# Side-chain preferences of a minibinder against a PPOX class oxidoreductase

A loop tryptophan stands out among the aromatic and basic residues of this site on the target, a PPOX class F420-dependent oxidoreductase from Nitrososphaerota. Every structure and binding outcome described here is computed rather than measured.

Target sequence: MSTDRLAQFSGKYINLETYRKSGQAVATPVWFMAEGGQIIVVTKSETGKVKRLRNNDKVRIVPSGMRGEPQGEWVEGKARFLDKDELERALKARNKKYGFQAKLAGFVSRTKGELVGISIALD

Starting 65-residue binder: MFSEEEKVELFDLLLPIFRKEARKRFGDDKERRREWVLDSMYGVAIEHPGEDFEEVKRRLRRLEQ

A model of the two together, with the target as the first chain:
């Protein structure tokens, strides 16, 4: 069921909507990988989106441009955090999909804090 | 964790790196170089950014102009 909804997620970016405790939505564009019927995002552990996800695992995502402008239909989902082995596989997938851009981003990230992986299961 | 000042410094460091790489990839095609550099800077910035890094966002918007 949710696998069919993955078909639109073929580009470079999604806009990832997460929620404050108040219910206020905050959407930020992110890179993503499609793995095992799920959407995978790698990001810095000390960001607003991660803090919000630790409190509320509900999300919405939509294919987007690099600035977040929607290019498809919003889909609801639930996030979970990846373990260490899953994160390592996600980083390899990110390098494969994004090439030089991801390698430079990964280098920068390693010098300034931890990365986390997030798996999004679509409703 | 990058302070706002450190993120501006990182932006200034990365921009010439991506411009050099774009020139290698696309040569005299200025429009493809520009688009690739913007895409690269947005891609790297996305890990940190959005609501927390207003100066970097301002610089990215200036590159688009």
């Amino acid at each position: 069921m949710s696998t069919d909804r993955l078909a639109q997620f073929s580009g470079k970016y999604i806009n990832l909507e997460t929620y404050r405790k108040s219910g206020q939505a905050v959407a930020t564009p992110v890179w993503f990988m499609a793995e095992g019927g799920q959407i995978i995002v790698v990001t810095k552990s000390e960001t607003g989106k991660v803090k919000r996800l630790r409190n509320n695992d509900k999300v919405r995502i939509v294919p987007s441009g690099m600035r977040g402008e929607p290019q498809g239909e919003w889909v609801e989902g639930k996030a979970r955090f990846l373990d260490k082995d899953e994160l390592e596989r996600a980083l390899k997938a990110r390098n494969k999909k994004y090439g030089f851009q991801a390698k430079l981003a990964g280098f920068v990230s390693r010098t300034k804090g931890e990365l986390v992986g997030i798996s999004i299961a679509l409703d | 964790m990058f302070s706002e000042e450190e993120k501006v410094e990182l932006f200034d460091l990365l921009l010439p790196i991506f411009r050099k790489e774009a020139r290698k990839r696309f040569g005299d095609d200025k429009e493809r170089r520009r688009e690739w550099v913007l895409d690269s800077m947005y891609g790297v910035a996305i890990e940190h950014p959005g609501e927390d890094f207003e100066e970097v966002k301002r610089r990215l918007r200036r590159l688009e102009q």

Each design modifies the best binder so far, called the parent, and is compared with it. Residues belong to the binder unless identified as the target's.

## The second helix and its flanking loops

In the predictions, Phe2 to Gln with Glu47 to Gln appears to boost binding. The starting binder has no reliable placement, whereas Gln47, in the second helix, now hydrogen-bonds to target Arg94, and Gln2 grazes target Lys44. Their contributions cannot be separated, and both pass into the new parent.

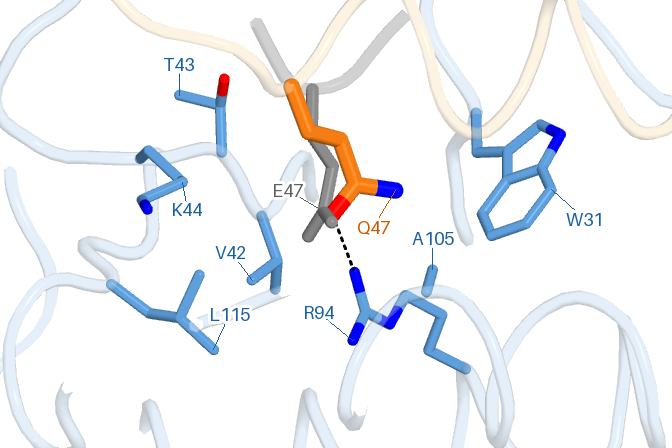
Glu47 to Gln, with the old side chain in gray, the new in orange, and target residues including Trp31, Lys44 and Arg94 in blue. The close-ups each come from a single predicted structure, whose polar contacts are dashed; a bond that most other predictions lack is treated as absent in the text.

For Tyr42 to Arg, the predicted binding outlook is negative. Tyr42 rests against target Met66 and Arg67, and the variant has no dependable pose. Trading an aromatic ring for a positive charge beside an arginine plausibly costs packing and adds repulsion.

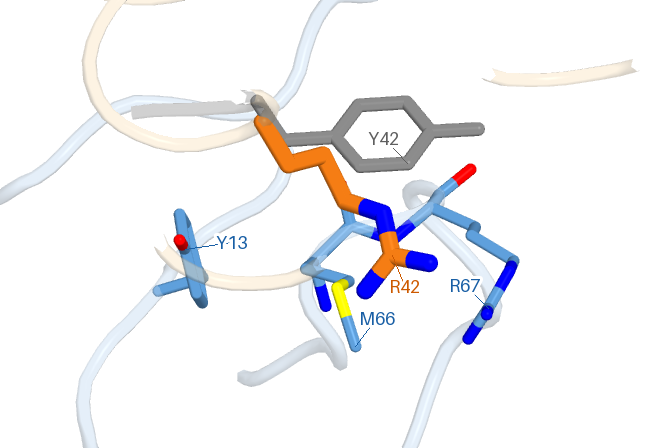
Tyr42 to Arg, overlaid on the parent's pose, with target Tyr13, Met66 and Arg67.

Adding Trp36 to Phe and Phe53 to Pro is expected to weaken binding. In the parent, Trp36 lies against target Phe100 and the loop residue Phe53 against target Pro29. The variant cannot be placed with confidence, perhaps because both positions lose aromatic surface.

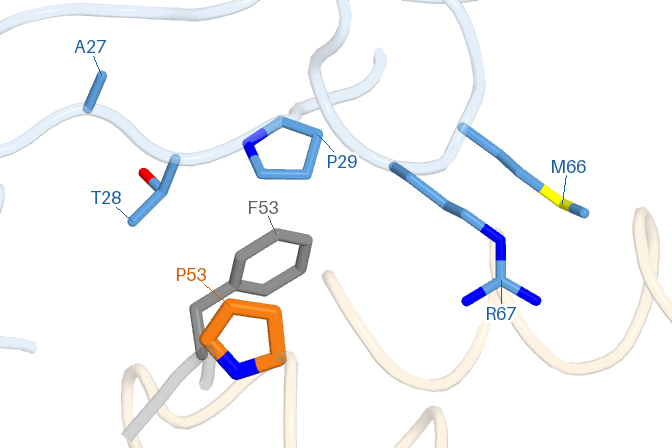
Phe53 to Pro, with target Ala27, Thr28 and Pro29.

The Ile46 to Tyr variant is predicted to bind more tightly than the parent, and replaces it. Ile46 contacts target Pro29 and Val30. Tyr46 spans target Tyr13, Pro29 and Met66 and hydrogen-bonds to that methionine's backbone, while its own backbone bonds to target Lys49. A ring tipped with a hydroxyl seems to suit this mix of nonpolar surface and exposed backbone. Elsewhere, Phe18 reaches target Gln101, and the Gln47 backbone bonds to target Thr43.

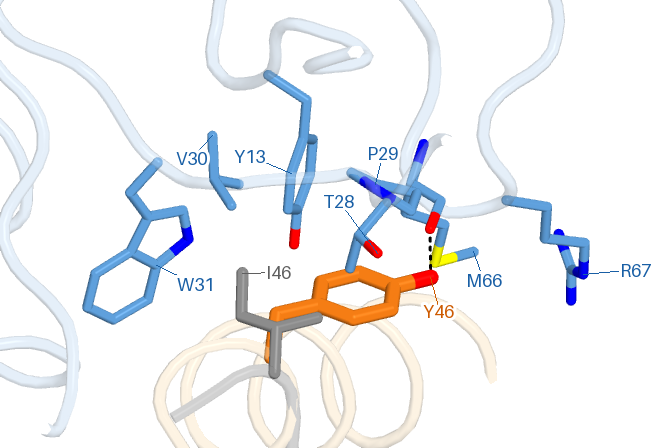
Ile46 to Tyr, with target Tyr13, Pro29 and Met66.

Put simply, Tyr46 to Asp with Pro49 to His loosens the predicted grip. Asp46 touches target Pro29 and Val30 but misses target Tyr13 and Met66, probably for lack of reach. His49 only skims target Thr47, where Pro49 packs. A new salt bridge from Glu51 to target Arg52 does not make up the difference.

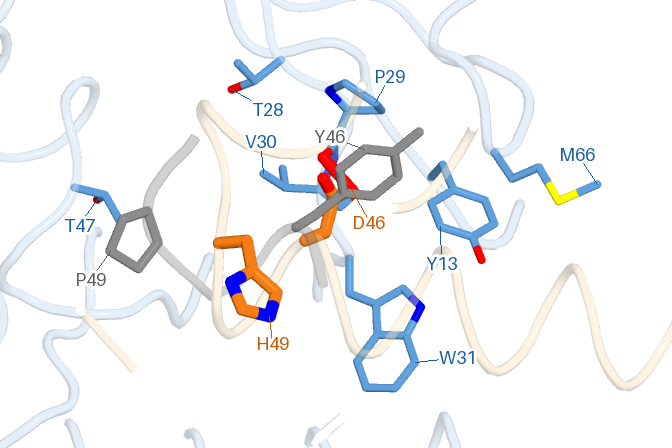
Tyr46 to Asp and Pro49 to His, with target Tyr13, Pro29, Thr47 and Met66.

As modelled, Ser40 to Trp with Tyr46 to Phe appears to compromise binding severely, leaving no reliable pose. Both remove a hydrogen-bonding hydroxyl: Ser40 bonds to target Gln101, and Tyr46 to the target Met66 backbone. The bulky tryptophan may also crowd the interface.

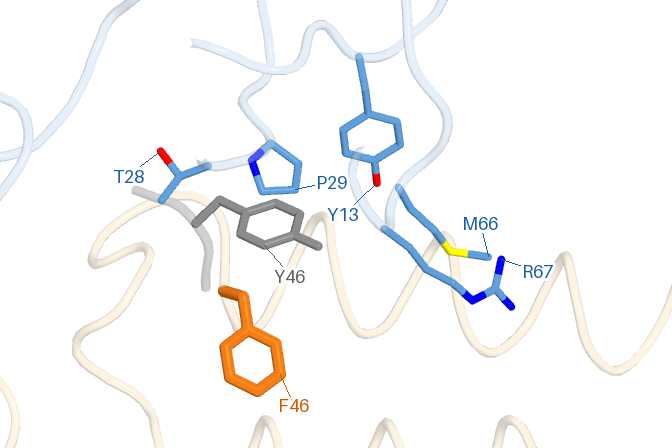
Tyr46 to Phe, with target Tyr13, Pro29 and Met66.

## The faces of the first and second helices

The computed outlook for Arg25 to Ala with Gln47 to Lys is strongly negative, and the binder's placement becomes uncertain. Arg25 only brushes target Phe100, but Gln47 packs against target Trp31, bonds to target Arg94, and engages target Thr43 and Lys44 through its backbone. Repulsion between the new lysine and target Arg94 is one plausible cause.

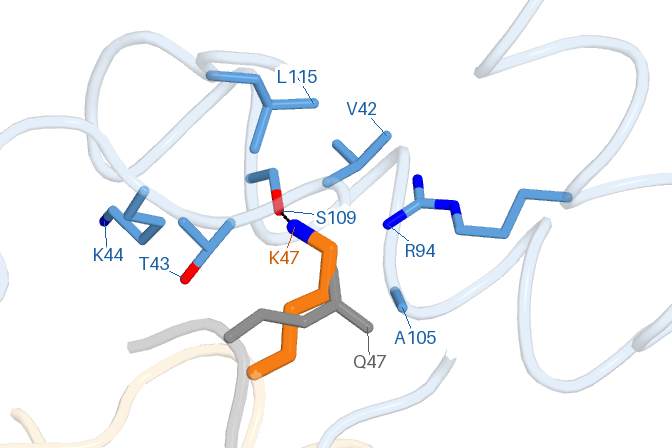
Gln47 to Lys, with target Thr43, Lys44 and Arg94.

Introducing Ile17 to Val and Glu21 to Met in the first helix is expected to make binding weaker. Ile17 covers target Phe100 and Leu104, whereas the shorter valine reaches only the leucine. Met21 keeps the contact that Glu21 makes with target Phe100, but Phe18 and Trp36 lose theirs, suggesting that coverage of this ring matters.

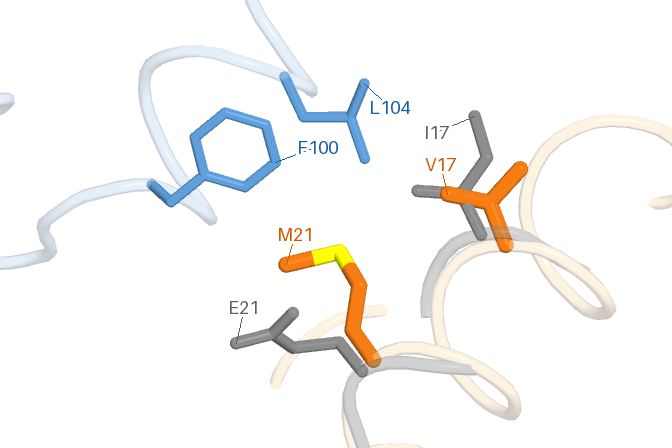
Ile17 to Val and Glu21 to Met, with target Phe100 and Leu104.

The variant carrying Asp39 to His and His48 to Tyr forms a looser predicted complex than the parent. Asp39 makes a salt bridge with target Lys12 and hydrogen bonds with target Tyr13 and Gln101. Of these bonds, His39 retains only those to the tyrosine, and Tyr46 separates from target Tyr13 and Met66. Position 48 contacts target Lys44 either way, so the lost negative charge is a possible explanation.

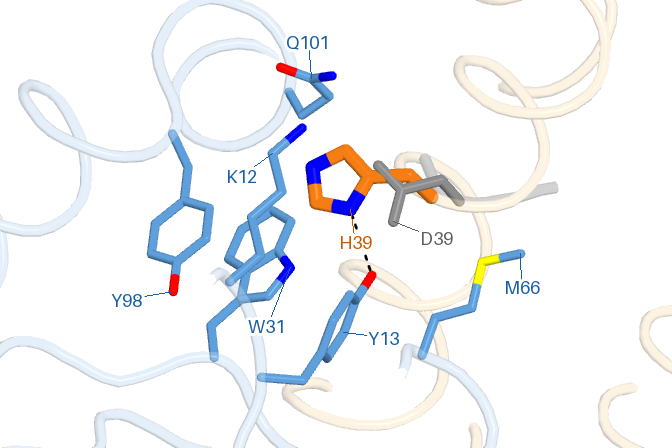
Asp39 to His, with target Lys12, Tyr13 and Gln101.

In short, Tyr46 to Phe with His48 to Ser makes the modelled binder stick less tightly. Phe46 retains only target Pro29, hinting that the hydroxyl helps position the whole ring. The small Ser48 scarcely reaches target Lys44, against which His48 packs, and Gln47 loses its bond to target Arg94.

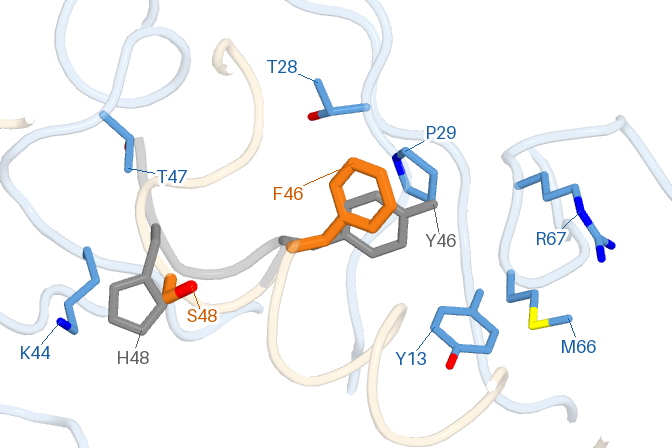
Tyr46 to Phe and His48 to Ser, with target Pro29, Lys44 and Met66.

By the calculations, Glu6 to Lys with Tyr46 to Arg appears to impair binding greatly. Position 6 remains at the fringe of target Lys112. Arg46 keeps only target Pro29, giving up the tyrosine's other packing and its hydrogen bonds. Both substitutions also add positive charge facing an already basic site.

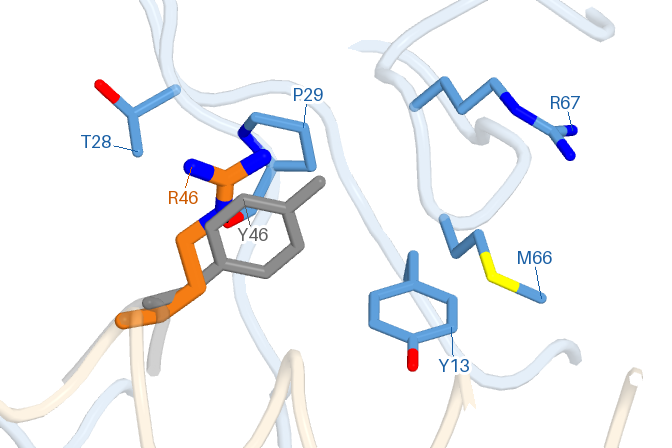
Tyr46 to Arg, with target Tyr13, Pro29 and Arg67.

For Asp39 to Tyr with Tyr46 to Phe, the predicted outlook is markedly negative, and no trustworthy pose emerges. The pair removes the charge that pairs with target Lys12 and the hydroxyl facing the target Met66 backbone, and either loss could contribute.

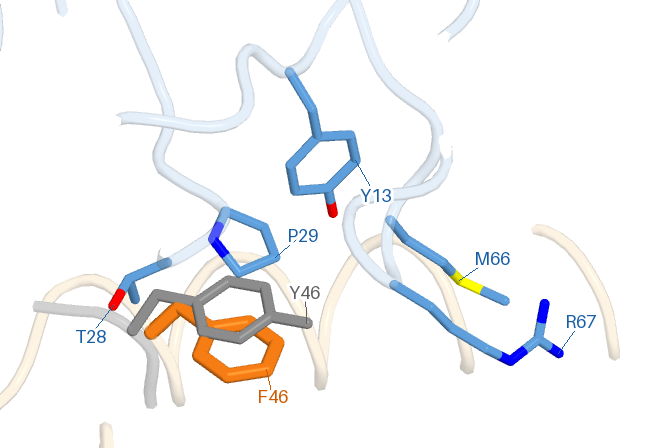
Tyr46 to Phe, with target Tyr13, Pro29 and Met66.

Adding His48 to Leu and Pro49 to Tyr is expected to make binding much tighter, and both are carried forward. Position 48 shifts from target Lys44 to target Ser109, on a helix whose largely nonpolar face may suit leucine. Tyr49 touches target Thr47 more lightly than proline does. Val44 gains contact with target Gln101, Gln47 bonds to the target Val42 backbone, and Glu51 bonds to target Thr28, although some contacts elsewhere lapse. The benefit may come from a reseating of the second helix.

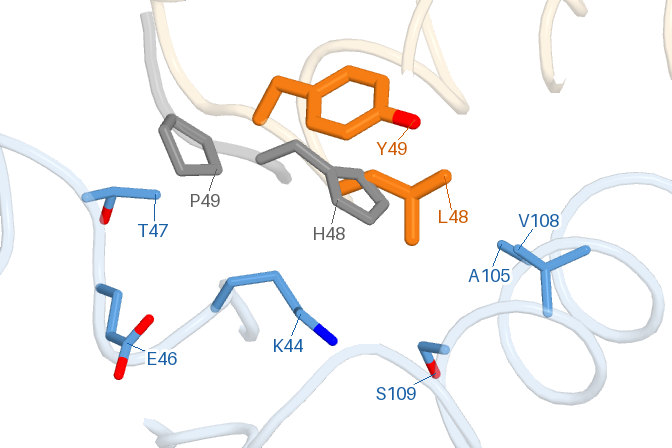
His48 to Leu and Pro49 to Tyr, with target Lys44, Thr47 and Ser109.

With Trp36 to Phe and Gln47 to Glu, the complex is predicted to be less tight than the parent's. Position 36 still contacts target Gln101, though Val44 no longer does. Glu47 gains a salt bridge with target Arg94 and backbone bonds to target Thr43 and Lys44, but lacks the glutamine's bonds to the backbone of target Trp31 and Val42. A neutral amide, which can donate hydrogen bonds, may fit here better than either charge.

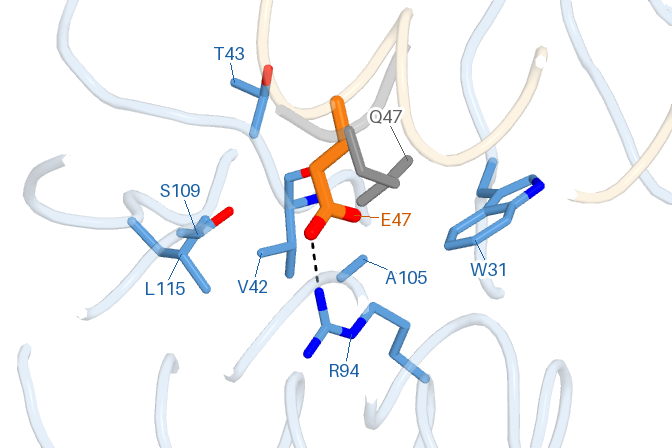
Gln47 to Glu, with target Trp31, Val42 and Arg94.

## The rim and the target's basic residues

Put plainly, Arg25 to Met with Glu64 to Tyr weakens the predicted hold. Neither new side chain keeps a stable target contact. Arg25 is marginal to target Phe100, but Glu64, in the third helix, forms a salt bridge with target Arg67 that tyrosine cannot reproduce. Gln47 also loses its bond to the target Val42 backbone.

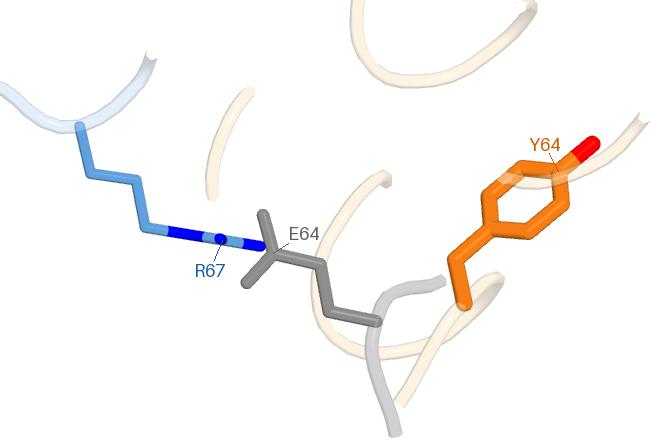
Glu64 to Tyr, with target Arg67.

In the models, Glu51 to Asp with Glu64 to Asp appears to be neutral, so the parent stays. Asp64 preserves the salt bridge with target Arg67. Asp51 merely packs against target Thr28, losing the hydrogen bond to it and the salt bridge with target Arg52. The contacts do not explain why this costs so little.

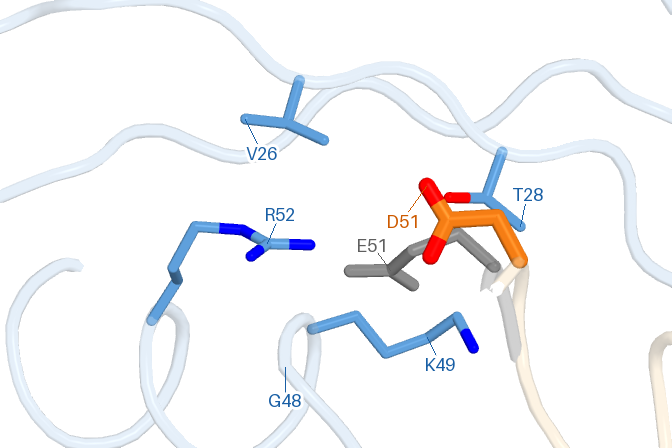
Glu51 to Asp, with target Thr28, Lys49 and Arg52.

The computed outlook for Gln2 to Leu with Trp36 to Tyr is positive, and this design becomes the parent. Gln2 has no lasting partner, whereas Leu2 lies against target Lys112, presumably along its hydrocarbon stem. Tyr36 exchanges the tryptophan's packing against target Gln101 for glancing contact with target Phe100 and Gln101. The Met1 backbone now bonds to target Glu46, Asp39 bonds again to target Gln101, and Tyr42 meets target Arg67, so the gain may be distributed.

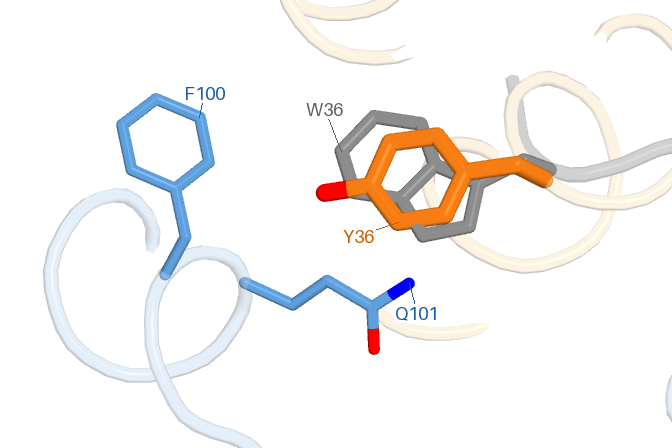
Trp36 to Tyr, with target Phe100 and Gln101.

Introducing Leu38 to Phe and Glu51 to Ile is expected to make binding far weaker, with no convincing placement. Leu38 only skirts target Met66 and Arg67, while Glu51 forms salt bridges with target Lys49 and Arg52. Isoleucine removes the charge that aspartate preserves, which may explain the contrast, although the bulk of Phe38 could also matter.

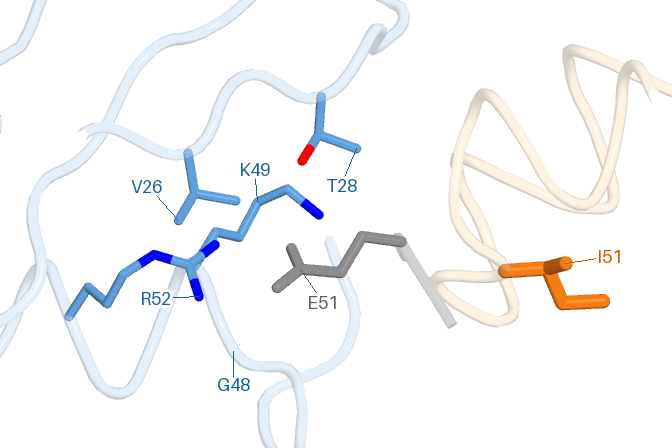
Glu51 to Ile, overlaid on the parent's pose, with target Thr28, Lys49 and Arg52.

The variant with Asp39 to Asn and Tyr42 to Arg is predicted to bind far less tightly than the parent, and its pose is unresolved. Asparagine cannot form the salt bridge with target Lys12, and Arg42 replaces the ring lying against target Met66 and Arg67. Since Arg42 is unfavorable alone, the share due to Asn39 is unclear.

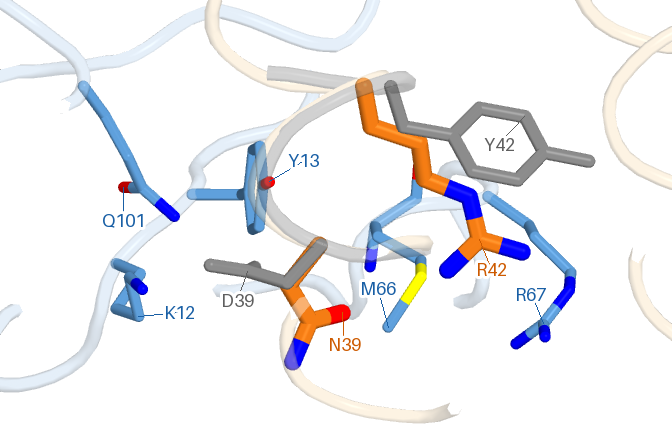
Asp39 to Asn and Tyr42 to Arg, overlaid on the parent's pose, with target Lys12, Tyr13 and Arg67.

## The whole interface

The best design differs from the start by Leu2, Tyr36, Tyr46, Gln47, Leu48 and Tyr49. Its interface is modelled with confidence, and its predicted binding is far better than the starting binder's.

Final sequence: MLSEEEKVELFDLLLPIFRKEARKRFGDDKERRREYVLDSMYGVAYQLYGEDFEEVKRRLRRLEQ

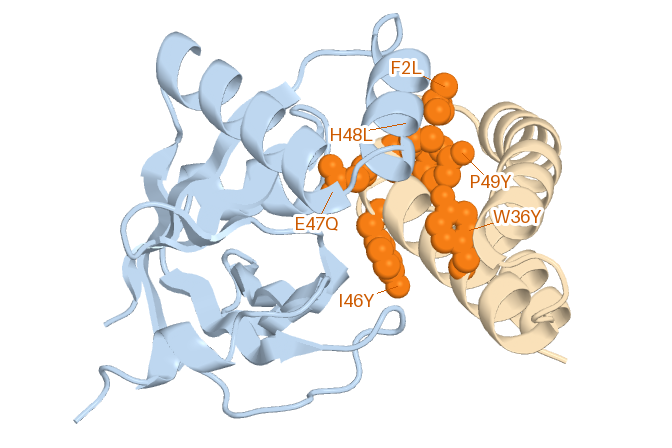
The final complex, with the target in pale blue, the binder in pale orange and the substituted side chains as orange spheres.

The predictions favor an interface carried by the second helix. Position 46 prefers tyrosine, the only beneficial substitution tested alone, whose ring and hydroxyl engage target Tyr13, Pro29 and Met66. Position 42 prefers tyrosine to arginine. Paired substitutions further support aspartate at 39 for target Lys12, a neutral amide at 47 beside target Trp31, leucine at 48 together with Tyr49, and possibly a small hydrogen-bonding residue at 40.

Around this core, the models favor nonpolar side chains at 10, 14, 17 and 18 over target Phe100, Leu104 and Val108, and Leu2 together with Tyr36. Acidic residues suit position 51, facing target Lys49 and Arg52, and position 64, facing target Arg67. The predictions argue against removing the charges at 39, 51 and 64, trimming the cover over target Phe100, or placing positive charge at 42, 46 or 47.